The site on RlmB, a bacterial 23S rRNA methyltransferase, poses a mixed chemical problem: a nanobody must cover hydrophobic side chains while satisfying the exposed loop backbone and charged residues beside them. All structures and binding effects here are computed and await experimental confirmation.

Target: MSRFSRAKKVHGQTVEGRRAVLESLRAGRDIEKLVMVEDVELGPQLQEIVMLASEAGIDVEAVSRKELDAQSRTKKNQGVIAVVPDPRYHEPEDLLLGAETGDQPPMLVMLDGIQDPHNLGAIARTADAVGAHGMIIPERRAVGITAGAVRASAGALEHVKVSKVTNLNRTIERLKEIGMTVVGLDAEGDVEYTDADYTGPVVIVVGSEGNGLSRLVRENCDQIASIPMAGQLSSLNASVSAGLVLYEAFRQRRA

Starting nanobody: QVQLQESGGGLVQAGGSLRLSCAASGYTVSTNNNGWYRQAPGKEREFVAAIYPGGYLWYADSVKGRFTISRDNAKNTVYLQMNSLKPEDTAVYYCAALVTVSSSSDIYWGQGTQVTVSS

Folding the sequences together gives this model.
Amino acid sequence: MSRFSRAKKVHGQTVEGRRAVLESLRAGRDIEKLVMVEDVELGPQLQEIVMLASEAGIDVEAVSRKELDAQSRTKKNQGVIAVVPDPRYHEPEDLLLGAETGDQPPMLVMLDGIQDPHNLGAIARTADAVGAHGMIIPERRAVGITAGAVRASAGALEHVKVSKVTNLNRTIERLKEIGMTVVGLDAEGDVEYTDADYTGPVVIVVGSEGNGLSRLVRENCDQIASIPMAGQLSSLNASVSAGLVLYEAFRQRRA
Amino acid sequence: QVQLQESGGGLVQAGGSLRLSCAASGYTVSTNNNGWYRQAPGKEREFVAAIYPGGYLWYADSVKGRFTISRDNAKNTVYLQMNSLKPEDTAVYYCAALVTVSSSSDIYWGQGTQVTVSS
């Protein structure tokens, strides 16, 4: 029973569209194959895509428009899809060795209840920018490394290590046993986010926009930090809140 | 290629000391992150200690004050001095390094050395 099943479902992640595929090829991203619409004039972008794929030894499969659209997960494939390997998740202990560079202790980001791939990707982008080593996400009731998250991350999810764990609270307890400080971010925090100390080994926990941190996660944090608000709104977008705290941590470690 | 070889494990009485060595090849210990992990029977591998290029040291709370990580850059070797050993420290100890190869950073592991602390 395999009549067109692969044409409609792609088992790996995809990168779709001429610019996105071109940028992936230029960056040397691991690509399993390209799928392109047949009978299209090769403009400059498509010509470069074919050239780079040939140079990298990447197979190019030409298919009908109907077949390409059936494999597409977006409405914006522009006649080309790159099939990439499934994301690699790491064990939480592997993150603990720390950053690839520098003398700074580990900075980890833990997500509690983040289900929007755009937030995951944006947080990963910020985590990469400040030199955080890794992110921890739960297996359930959370978004994983999807094509949407990868796109939103602008490539950061290719560098930032992600651990997927069954139980956030158990993971928090283990991280504290090895000396990490756990700082939760919540609107009802005990301290301003600028008053928390991010200069040692630290886990920054980001909650959902609507519900914040789950009760047990909140109780397991060493500190709960808040971002002061002057306006009418009671909360910020989760990725914006994470960005502010991550850059405060970055500022403190550079001082 | 990156290789890590542990030595110095063995049987020791509680309260005693051991020094583990990790001879590294294929990378430079002084410019990479190095650490020690351990795994007791039936338990998950756990972090013990790390030393970073600039000399920052980090220890799990369970070993802080008793264990000391160090390195000898001339010998390209990382050490773990373990004092005041307890039966709970019984485990296979692994040397690990975070090394960048071909623009990818991965953790490389040694074969492990058995440490047994008798009461």

Numbering runs sequentially along each chain. Each mutant alters the baseline, the best design so far.

The first mutant changes G to Y at position 35 and Y to N at position 56. G35, in CDR1, grazes target L97, while Y56, in CDR2, rests on target P105. The mutant is predicted to bind far worse. No reliable complex emerges; crowding at 35 or loss of the ring at 56 could be responsible.

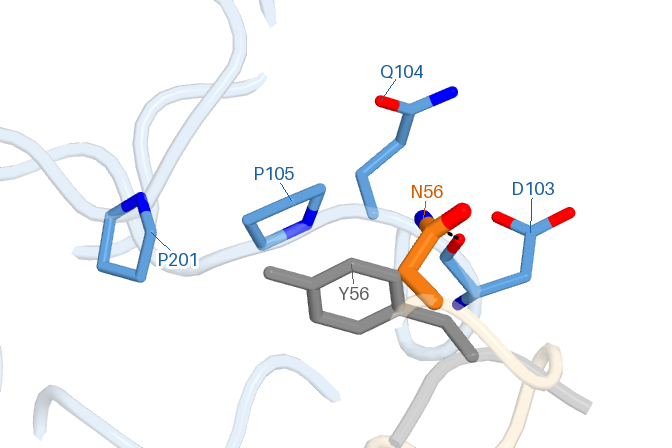
Y to N at position 56 near target P105 and P201, with the old side chain gray, the new one orange and target residues blue. Here and below, any dashes link polar atoms that lie close in one sampled model; some don't hold up in repeat predictions, and the text doesn't count them.

Next, G to D at position 35 alone replaces the glycine beside target L97. The predicted call is sharply reduced binding. The binder finds no dependable placement, suggesting little room for a larger or charged group against that leucine.

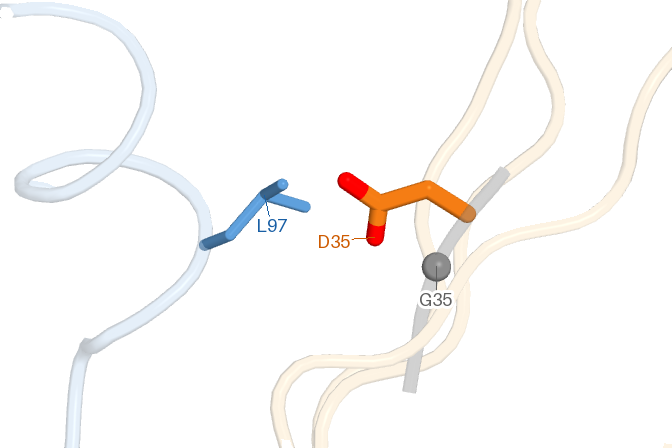
G to D at position 35 beside target L97.

Y to M at position 52 comes with W to R at position 58, both in CDR2. Y52 brushes target L96, L97, G102 and P106; W58 covers target L96, P106, I178, M180 and P201. This mutant is modelled as a much weaker binder. Its placement is uncertain, plausibly because arginine puts charge on a hydrophobic patch, though methionine may contribute.

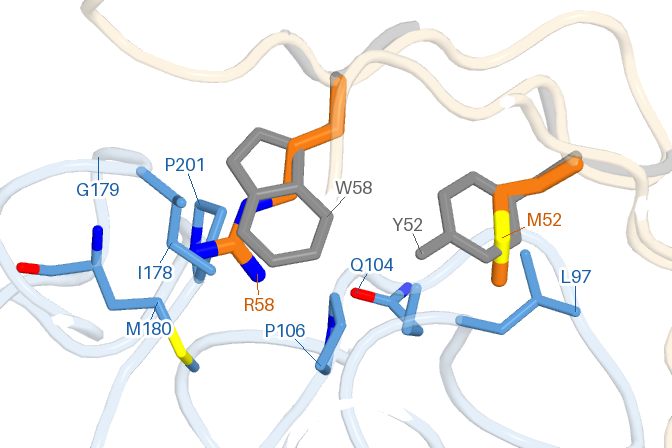
W to R at position 58 and Y to M at position 52, overlaid on the baseline pose near target L97, P106 and I178.

P to R at position 53 is examined with A to L at position 96. P53 lightly meets target G102 and D103, and binder A96 just reaches target L97. Predicted binding is greatly diminished. No convincing complex forms, and either larger side chain could disturb the fit.

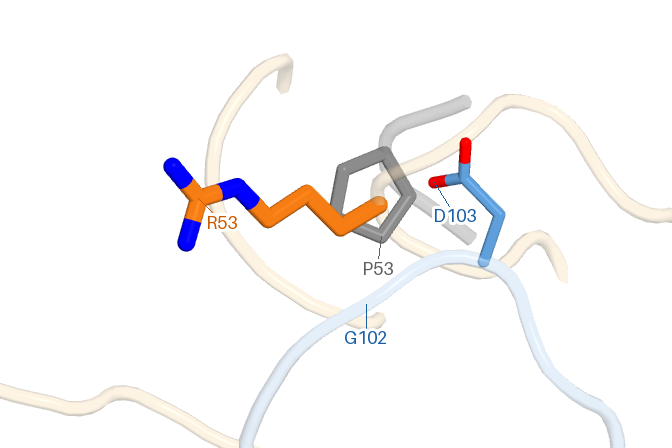
P to R at position 53, overlaid on the baseline pose near target G102 and D103.

N to R at position 33 replaces a CDR1 side chain that hydrogen-bonds to the backbone of target A99. The computed effect is a large decrease in binding. The mutant cannot be placed reliably; arginine may be too long, or unsuitably charged, for this spot.

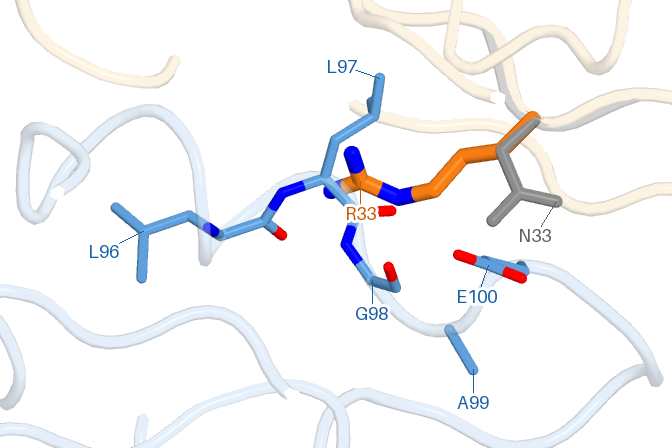
N to R at position 33, overlaid on the baseline pose along target L96 to E100.

S to G at position 103 and S to R at position 104 replace CDR3 serines with no lasting target contact. The mutant is predicted to bind better and becomes the baseline. G103 stays free, while R104 forms a salt bridge with target D30, despite lying near positive target R88. The bridge or altered loop flexibility may explain the gain.

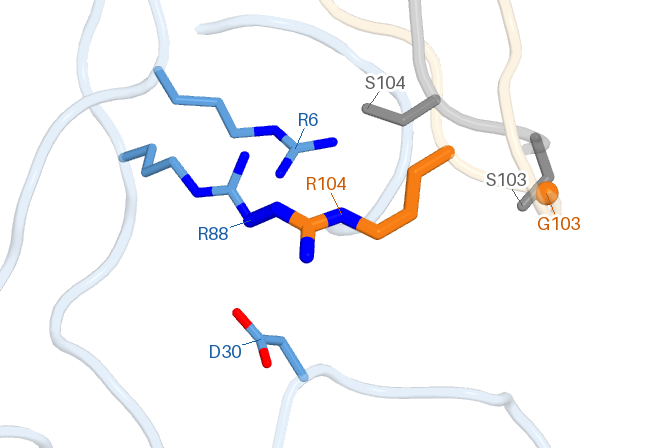
S to G at position 103 and S to R at position 104, with target R6, D30 and R88.

Y to N at position 56 returns with I to V at position 107. Y56 leans on target P105, and I107, in CDR3, on target D94. The prediction is greatly reduced binding. No trustworthy pose results. A second loss involving N56 suggests the ring matters, although neither mutant isolates it.

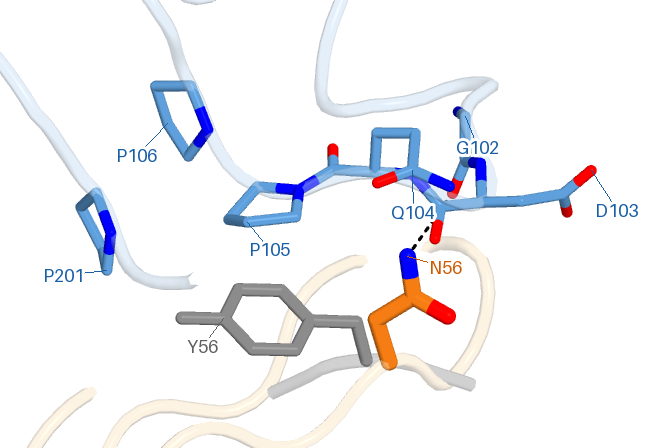
Y to N at position 56 near target P105, P106 and P201.

L to N at position 98 accompanies R to P at position 104. L98, in CDR3, lies against target L97 and G98, and R104 bridges to target D30. This is a much stronger predicted binder, and both changes carry forward. N98 keeps the packing and hydrogen-bonds to the backbone of target L97, G98 and A99. P104 meets target H159, and binder S105 gains hydrogen bonds to target E100 and K161. An amide plausibly suits exposed backbone, while proline may stiffen the loop and relieve repulsion; their contributions cannot be separated.

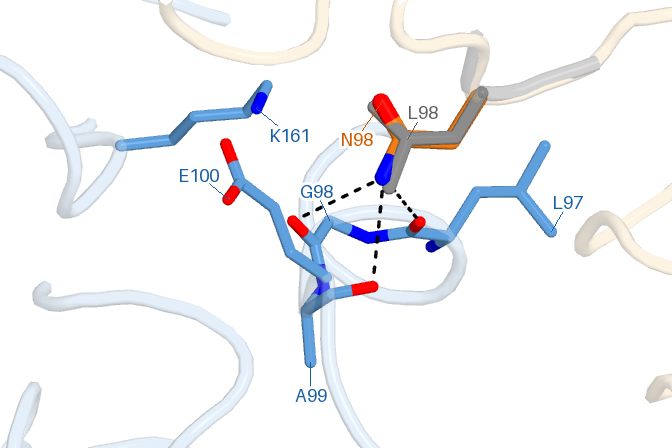
L to N at position 98 beside target L97, G98, A99 and K161.

Y to L at position 56 is examined with N to E at position 98, altering the ring resting on target P105 and the amide bonded to target L97 through A99. Computed binding is severely diminished. The pose is unresolved. Glutamate cannot donate hydrogen bonds to backbone carbonyls, a possible cause alongside the lost ring.

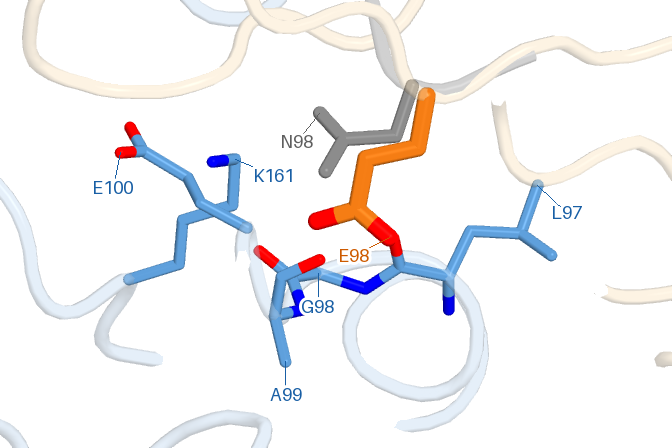
N to E at position 98, overlaid on the baseline pose near target L97 to E100.

Y to N at position 59 changes a CDR2 residue that only skims target I178. Predicted binding increases, and the change is kept. N59 remains peripheral, but binder D61 gains packing and a backbone hydrogen bond with target I178, so the benefit may be indirect.

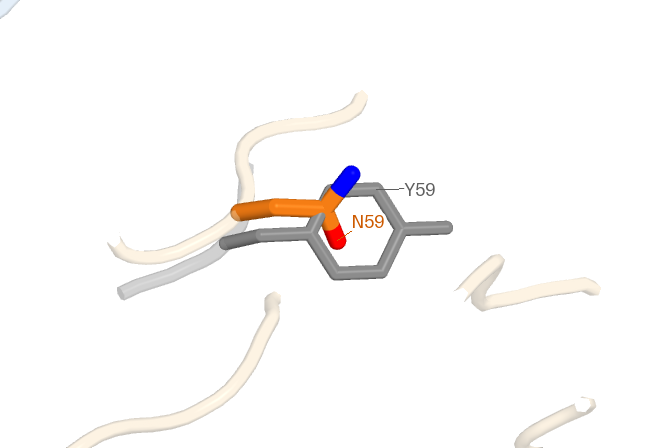
Y to N at position 59, with no target residue close enough to draw.

W to L at position 58 and N to R at position 98 replace the side chains that meet the target's hydrophobic patch and loop backbone, respectively. The mutant is expected to bind far worse. L58 touches only target P106 and P201. R98 hydrogen-bonds only to the backbone of target G98 and approaches positive target K161, a hydrogen-bond partner of N98 in the baseline. Repulsion and lost bonds may unsettle the whole interface.

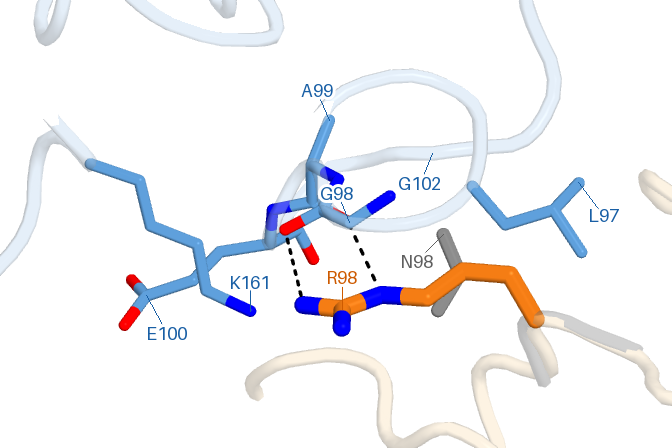
N to R at position 98 near target G98 and K161, with the baseline overlaid on the new pose.

G to K at position 55 joins W to S at position 58. G55 grazes target D103, and W58 covers the hydrophobic patch. The predicted call is much weaker binding. No clear pose remains; serine is probably too small and polar, and replacing glycine may strain CDR2.

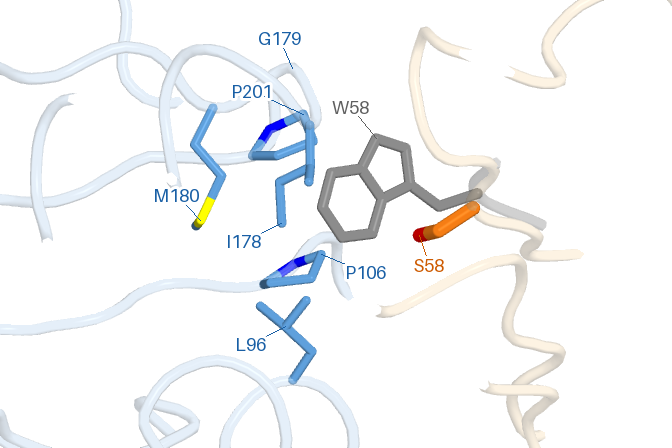
W to S at position 58, overlaid on the baseline pose near target L96, P106 and I178.

N to E at position 33 is paired with W to L at position 58. N33 bonds to the backbone of target L97 and A99, and W58 fills the patch. This is a stronger predicted binder and becomes the baseline. E33 hydrogen-bonds to target H133 and the backbone of target G98 and A99. L58 now reaches target L96, P106, I178 and P201, which suggests R98 drives the earlier loss involving leucine.

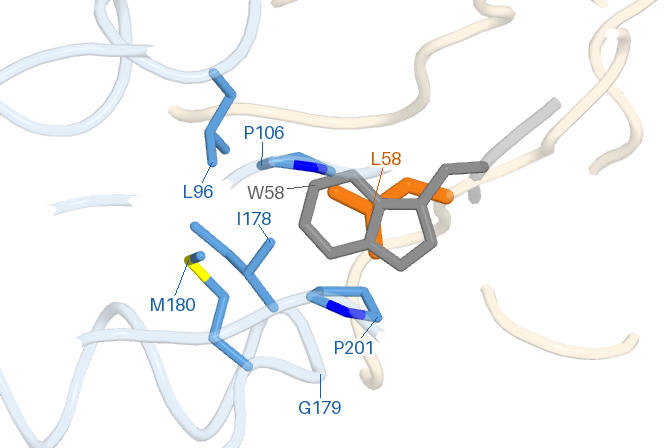
W to L at position 58 among target L96, P106, I178 and P201.

E to N at position 33 is examined with D to E at position 106. E33 holds the target's loop and H133, while binder D106 forms a salt bridge with target R88. Predicted binding is essentially unaffected, and the baseline stands. N33 regains its former backbone bonds, while E106 loses the bridge and just brushes target K161. Unless the changes offset each other, neither E33 nor that bridge appears essential.

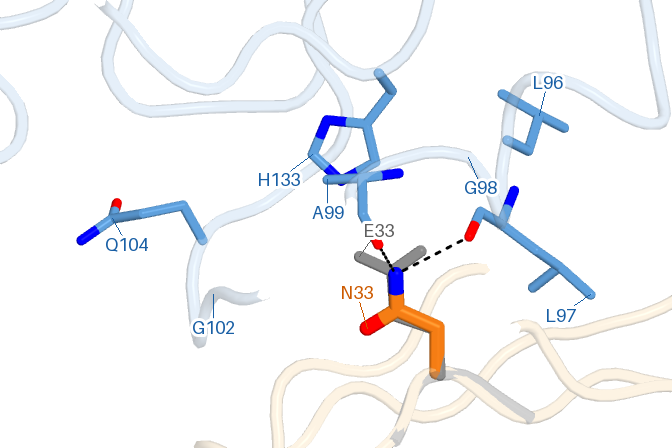
E to N at position 33 near target L97, A99 and H133.

The best design, predicted to bind far better than the start, carries E33, L58, N59, N98, G103 and P104: QVQLQESGGGLVQAGGSLRLSCAASGYTVSTNENGWYRQAPGKEREFVAAIYPGGYLLNADSVKGRFTISRDNAKNTVYLQMNSLKPEDTAVYYCAANVTVSGPSDIYWGQGTQVTVSS

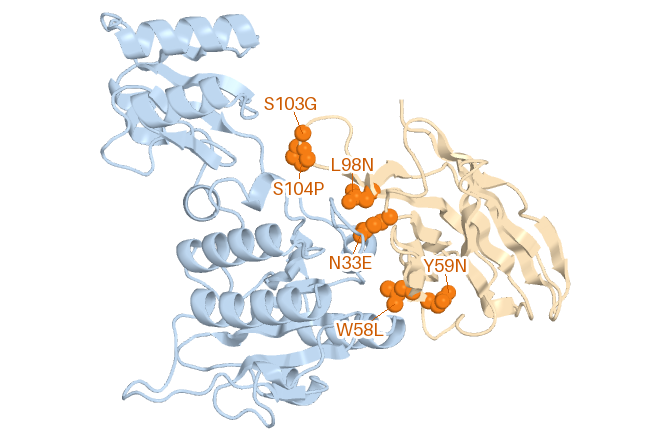
The final complex, with the target pale blue, the binder pale orange and side chains that differ from the start as orange spheres.

The predictions favor hydrogen bonding to the backbone of target L97 through A99, using asparagine at binder position 98 and glutamate or asparagine at 33. They favor a hydrophobic residue at 58, leucine or tryptophan, over target L96, P106, I178 and P201, with binder Y56 retained on target P105. Binder Y37, R45 and F47 engage target E93 or D94, while binder P104 and S105 hold target H159, E100 and K161. Asparagine is preferred to tyrosine at 59. The clearest things to avoid are aspartate in place of binder G35 and arginine at 33. Paired changes also argue, less directly, against charge at 98, arginine or serine at 58, and losing the ring at 56.